User: The target is the acyl-coenzyme A thioesterase THEM4 from Desulfuromonadia: MLVKGVPFSAENHSHCVMCGELNPLSLRLNFVPDGSGAVSAFFQGNVLLQGYDGILHGGVISALLDSAMTHCLFHRKIEAVTGELLVKFAAPVPYNVWLTVRGWLVSATPPLHVLKAELLQAGAVMASADAKFMQRYQYNGQY

The starting nanobody is: QVQLVESGGGLVQPGRSLRLSCAASGYVSKESPMAWYRQAPGKQRELVASIIGRSQTNYADSVKGRFTISRDNGKNTVYLQMNSLKPEDTAVYYCNVNTNKYWGQGTQVTVSS

This is the structural model for those sequences.
């Protein structure tokens, strides 16, 4: 059965671990445009998302950054997959503080889209990402 | 689960003020983010202002110096004071709590001569 009301995509994201409503493990991120040309979401972690004691796992941080960039493309009605993701960790992030994650488009030469993202705690950039996304085209027969 | 009711919108002339209110029912932590978004015809919904806790505020560039977000934790309510309104502020205004997916119905603000 098809699920109505899912975000723009050739693929259904309702089971996404970052934003899906049908995934019980979902972090339930809600990305909306933030008035700066970016999309952003608020996020608070929990004890289950630690890496080192007290610290939000670097893999979770990477997934937050990737999700922000993916949703930036979704808001532009572009379905794409991550081809490269470079993450820079500026400072340790406590696992249970409120964070803002934001993503924005830097340049587009379809099918290539270059994006950036930042994870912010109280206005300070705690981690950042640069990524290359490759646009998918909906057509019969071939991926 | 949190239910949200926005109020305070209306039709006003350019240069005038409005104060929007959003009452939250259900549990809302005093430290949770609360935010105002808006959606103009033909445009995507965008963040206007946010407040984390009592004083960590953020504003869209287009409203800085004109709009002020505040919250009354005793009433579980967030406010948006909108001064010096311009026609480009015309939109449906929504509040949201904890980045959750549930939105209120919104309140229309129309700035027109």
């Amino acid at each position: 059965m098809l699920v109505k009301g899912v975000p723009f995509s050739a693929e259904n994201h309702s089971h996404c671990v970052m934003c899906g409503e049908l995934n019980p493990l979902s972090l339930r991120l809600n990305f909306v445009p933030d008035g700066s040309g970016a999309v952003s979401a608020f996020f608070q972690g929990n004890v289950l998302l630690q890496g080192y004691d007290g610290i939000l796992h670097g893999g979770v941080i990477s997934a937050l950054l990737d999700s922000a960039m993916t949703h930036c493309l979704f808001h532009r009605k572009i379905e794409a997959v991550t081809g490269e993701l470079l993450v820079k960790f500026a400072a340790p992030v406590p696992y249970n503080v409120w964070l803002t994650v934001r993503g924005w488009l830097v340049s587009a030469t379809p099918p290539l889209h270059v994006l950036k993202a930042e994870l912010l705690q109280a206005g300070a950039v705690m981690a950042s990402a640069d990524a290359k996304f490759m646009q998918r085209y909906q057509y019969n027969g071939q991926y | 689960q949190v239910q949200l009711v926005e109020s305070g919108g209306g039709l006003v002339q350019p240069g005038r003020s409005l104060r929007l209110s959003c009452a939250a029912s259900g549990y809302v932590s005093k430290e949770s983010p609360m935010a105002w978004y808006r959606q103009a015809p033909g445009k995507q919904r965008e963040l206007v202002a946010s407040i984390i806790g009592r004083s960590q505020t953020n504003y869209a560039d287009s409203v800085k110096g004109r709009f002020t977000i505040s919250r009354d934790n005793g009433k579980n309510t967030v406010y948006l004071q909108m001064n010096s309104l311009k026609p480009e502020d015309t939109a449906v205004y929504y509040c949201n709590v904890n980045t959750n997916k549930y939105w209120g119905q919104g309140t229309q603000v129309t700035v027109s001569s």

How does it sit on the target?

Model: All structures and binding outcomes here are computed rather than measured. Numbering is sequential along each chain, not an antibody scheme.

In CDR1, binder Pro33 rests against target Phe42 and Trp98. From CDR2, Ser50 and Ile52 also meet Phe42, while Gln56 touches Ala122. In CDR3, Asn98 lies against target Trp98, and Lys101 reaches Cys19 and Glu21. Framework residues Tyr37, Glu46 and Leu47 line the target's Val32–Asp34 loop, and Gln44 meets its helical His75.

User: What does Lys101Trp do in CDR3?

Model: The variant is a far better predicted binder and becomes the baseline, the design to beat. Lysine forms a salt bridge with target Glu21 and a hydrogen bond to the Cys19 backbone. Tryptophan trades these for packing against Glu21 and Arg28, whose side-chain carbons probably suit a broad ring.

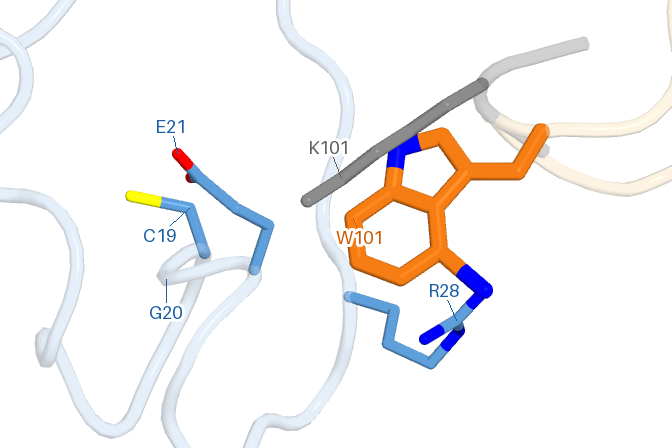
Lys101Trp beside target Cys19, Gly20, Glu21 and Arg28, with the old side chain gray, the new one orange and target residues blue. The close-ups each come from a single predicted structure, whose polar contacts are dashed; a bond that most other predictions lack is treated as absent in the text.

User: And Pro33Met in CDR1?

Model: It is predicted to bind far worse. Proline sits against target Phe42 and Trp98, but with methionine the nanobody has no reliable placement. A compact, rigid ring may fit these aromatics better than a long, flexible chain.

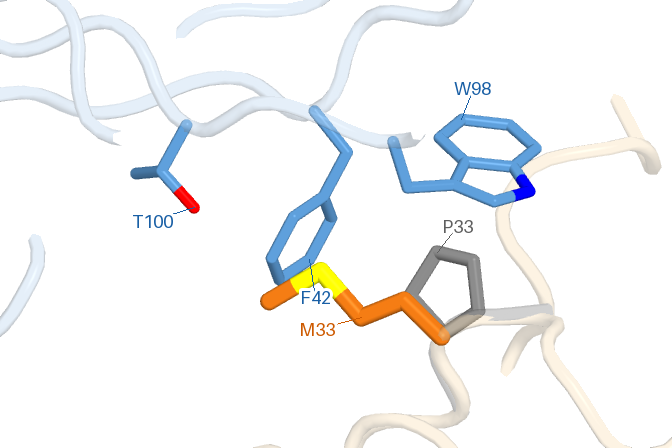
Pro33Met overlaid on the baseline pose, near target Phe42, Trp98 and Thr100.

User: What about Lys30Ser in CDR1 with Asn100Ser in CDR3?

Model: The modelled interaction gets much stronger, and both edits are kept. Binder position 30 makes no lasting contact either way. Asn100 only grazes target Asn30, whereas Ser100 hydrogen-bonds to it through the backbone. Neighbouring Thr99 gains hydrogen bonds to target Asn30 and Phe42. In the framework, Gln44 picks up target Pro33, while Ala60 and Asp61 leave Gly35. Serine may let CDR3 settle closer, though neither edit is tested alone.

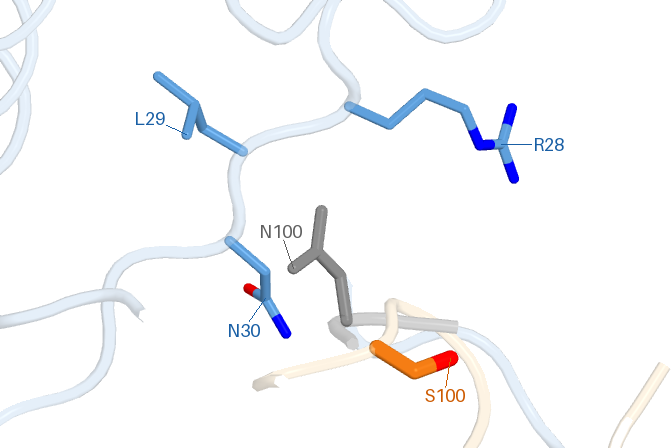
Asn100Ser with target Arg28, Leu29 and Asn30.

User: How do Glu31Asp in CDR1 and Trp101Glu fare together?

Model: The pair is expected to hurt. Either acid at binder position 31 just brushes target Trp98. Glu101 gains a salt bridge to target Arg28 and a backbone hydrogen bond with Gly5, but gives up tryptophan's packing across Cys19–Glu21, Arg28 and Asn30, and its bond to Leu29.

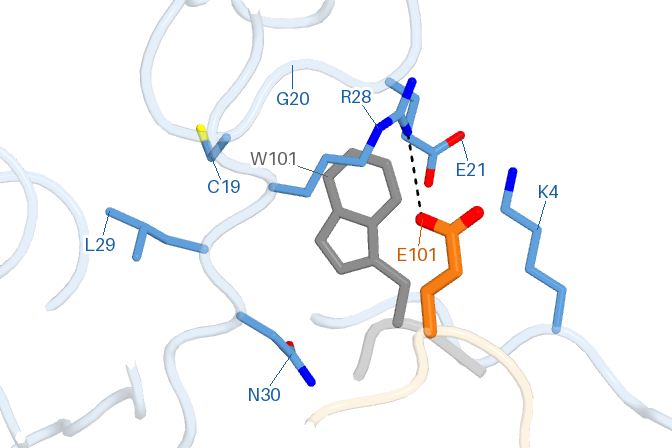
Trp101Glu among target Lys4, Cys19–Glu21 and Arg28–Asn30.

User: And Glu31Asp alone?

Model: This is also a poorer predicted binder, so the previous loss cannot be blamed simply on Trp101Glu. Contact with target Trp98 is marginal before and after, leaving the result unexplained.

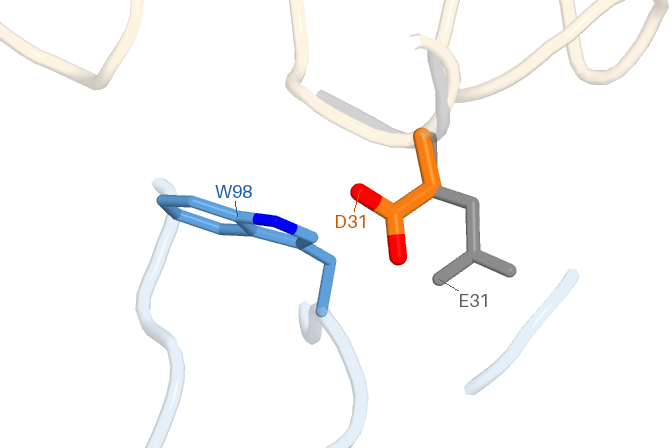
Glu31Asp beside target Trp98.

User: What happens with Ile52Val in CDR2 plus Asn98Arg in CDR3?

Model: Together they are predicted to be very harmful. Isoleucine presses against target Phe42, while the shorter valine only skims Phe42 and Trp98. Arginine keeps asparagine's contact with target Trp98. Lost hydrophobic packing is a plausible cause, but arginine's bulk and charge could also matter.

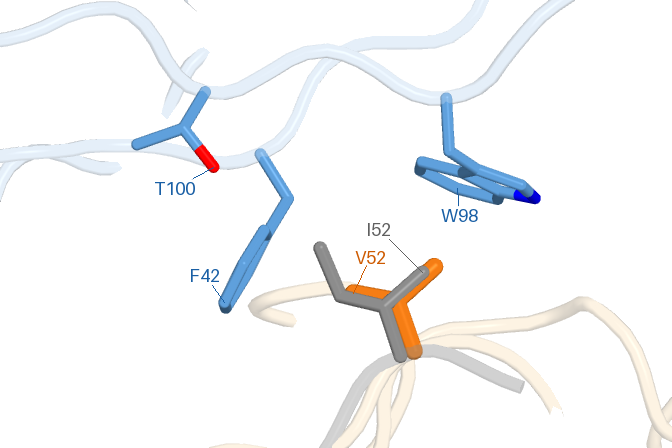
Ile52Val near target Phe42, Trp98 and Thr100.

User: What does Thr99Gly do in CDR3?

Model: It is expected to help, and it joins the baseline. Glycine loses threonine's contacts with target Ala41 and Phe42 but keeps the backbone hydrogen bond to Asn30. Binder Ala60 and Asp61 also return to target Gly35. Removing the side chain may ease a tight fit, letting loop and framework engage together.

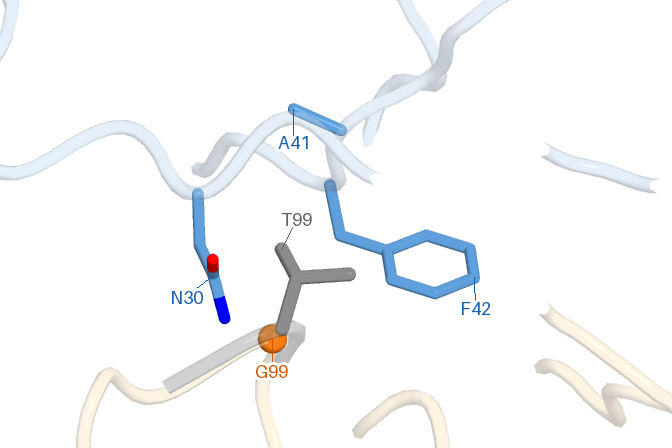
Thr99Gly with target Asn30, Ala41 and Phe42.

User: And Ser100Pro, next door?

Model: The modelled interaction gets much weaker. Proline retains a backbone hydrogen bond to target Asn30, but binder Gly99 loses its own, and Trp101 loses those to target Gly5 and Arg28. Proline's restricted backbone probably pulls its neighbours out of alignment.

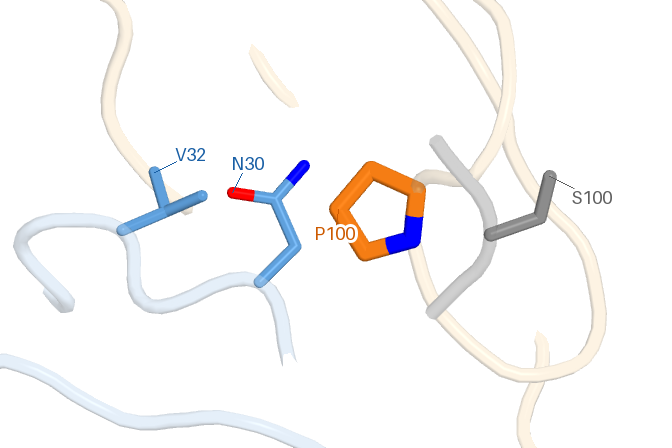
Ser100Pro beside target Asn30 and Val32.

User: How about Tyr102Lys at the end of CDR3?

Model: It is predicted to be harmless but brings no gain, so tyrosine stays. Its ring lies against target Leu2 and Lys4, whereas lysine finds no stable partner. Binder Trp101 and Trp103 also lose backbone pairing with target Gly5 and Val3. These contacts with the target's N-terminal stretch therefore seem dispensable.

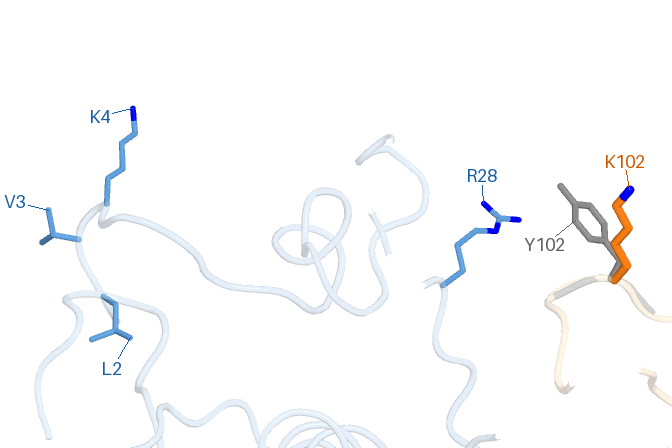
Tyr102Lys near target Leu2, Val3, Lys4 and Arg28.

User: What about Asn98Tyr with Gly99Ala?

Model: That variant is predicted to bind far worse. In the baseline, these positions meet target Trp98 and Asn30, respectively. The variant cannot be placed with confidence, so its contacts are unknown. Both edits add bulk, and either might crowd CDR3.

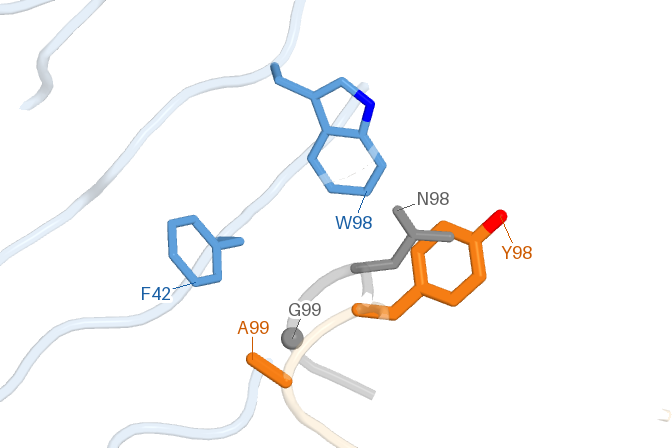
Asn98Tyr and Gly99Ala with target Phe42 and Trp98.

User: And Gly99Arg?

Model: It is expected to hurt badly. Glycine's backbone bonds to target Asn30, while arginine leaves no dependable pose to inspect. There is probably too little room beside target Ala41 and Phe42 for a long, charged chain.

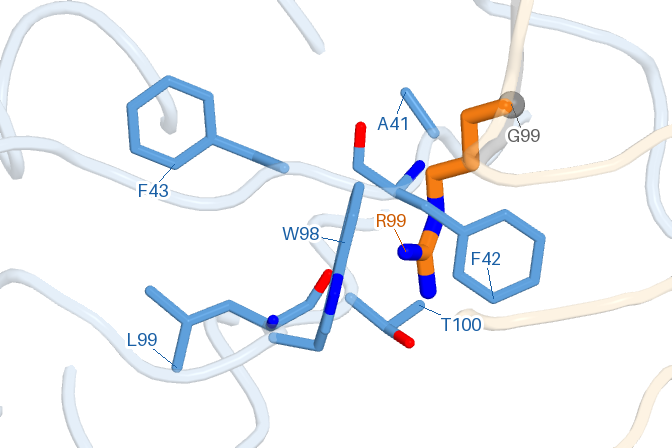
Gly99Arg overlaid on the baseline pose, near target Ala41–Phe43 and Trp98–Thr100.

User: What do Glu31Asp and Trp101Glu do now that the baseline has Gly99?

Model: Again the variant is a poorer predicted binder. Glu101 forms salt bridges with target Lys4 and Arg28 and keeps the Gly5 backbone bond, while binder Gln1 picks up target Leu2. However, tryptophan's packing on Val6, Pro7, Cys19 and Glu21 disappears, as do its bonds to the Arg28 and Leu29 backbones. Charge pairing may not replace that coverage, but Glu31Asp could itself account for the loss.

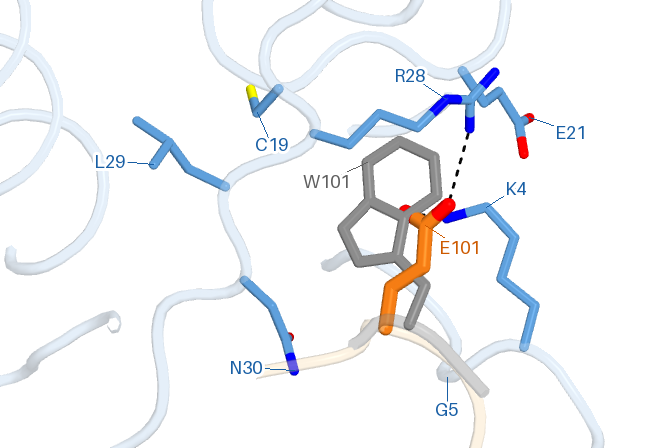
Trp101Glu among target Lys4, Gly5, Cys19, Glu21 and Arg28–Asn30.

User: What about Ser32Lys in CDR1 with Trp101Ser?

Model: The modelled interaction becomes far weaker. Lys32 leans on target Trp98, which serine hardly reaches, and binder Asp61 gains target Ser36. Ser101, though, makes only faint contact with target Glu21 and Asn30, and binder Tyr102 and Trp103 release Lys4 and Val3. Losing the large ring is the likelier cause, although the edits are not separated.

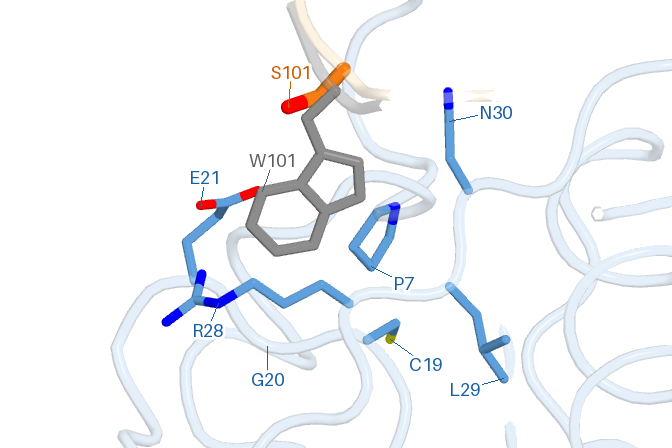
Trp101Ser among target Pro7, Cys19–Glu21 and Arg28–Asn30.

User: How does Gly99Met fare?

Model: It is a far poorer predicted binder. Methionine touches target Asn30, Val32, Ala41 and Phe42, but glycine's backbone hydrogen bond to Asn30 is gone. The side chain probably props the loop away, at a cost that extra packing cannot repay.

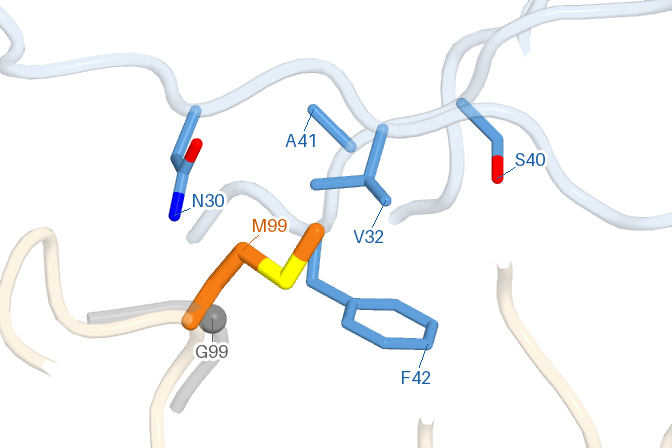
Gly99Met with target Asn30, Val32 and Ser40–Phe42.

User: And Gln56Asn in CDR2?

Model: Predicted binding is about the same, and the baseline keeps glutamine. Both amides touch target Ala122, suggesting that this contact tolerates a shorter side chain.

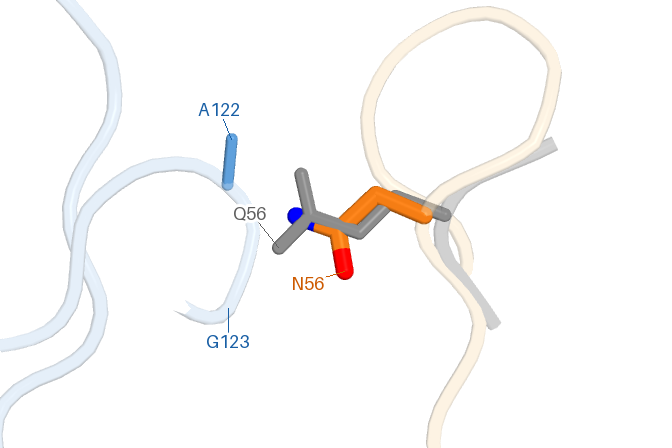
Gln56Asn beside target Ala122 and Gly123.

User: What about Pro33Glu with Ser100Ala?

Model: The combination is predicted to be very harmful. In the baseline, binder Pro33 meets target Phe42 and Trp98, and Ser100 bonds to Asn30, but the variant has no trustworthy pose. Placing a charge against those aromatics is plausibly costly, although alanine's share is unknown.

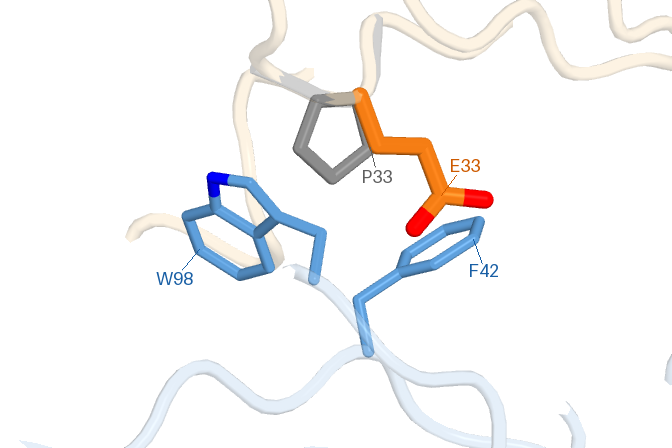
Pro33Glu overlaid on the baseline pose, near target Phe42 and Trp98.

User: Which design comes out best?

Model: The one carrying Lys30Ser, Thr99Gly, Asn100Ser and Lys101Trp. It is predicted to bind far better than the start, with a confidently modelled interface. Its sequence is: QVQLVESGGGLVQPGRSLRLSCAASGYVSSESPMAWYRQAPGKQRELVASIIGRSQTNYADSVKGRFTISRDNGKNTVYLQMNSLKPEDTAVYYCNVNGSWYWGQGTQVTVSS

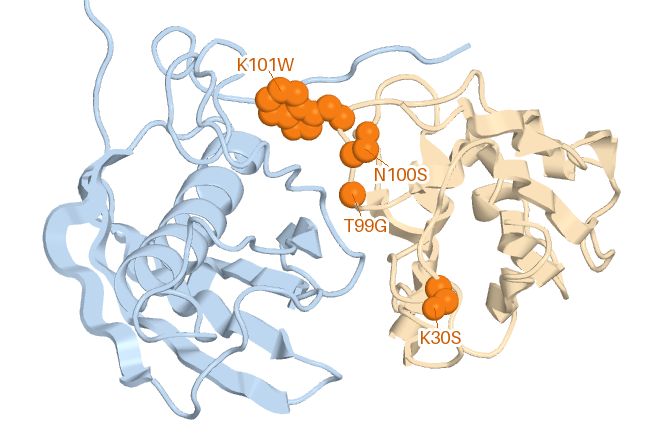
The final complex, with the target pale blue, the binder pale orange and side chains that differ from the start as orange spheres.

User: What does this target want from a binder?

Model: The predictions favor a large aromatic at binder position 101, where tryptophan spans the target loops around Glu21 and Arg28. Just before it, they favor small residues, Gly99 and Ser100, whose backbones bond to target Asn30. The target's Phe42 and Trp98 patch is best served by compact Pro33, alongside Ile52 and Asn98, though those two are changed only in paired edits. The framework adds contacts along target Val32–Gly35.

Binder positions 56 and 102 appear tolerant of the substitutions tried. The predictions argue against long side chains at 33 or 99, proline at 100 and aspartate at 31, and, less certainly, against trading Trp101 for a small or acidic residue.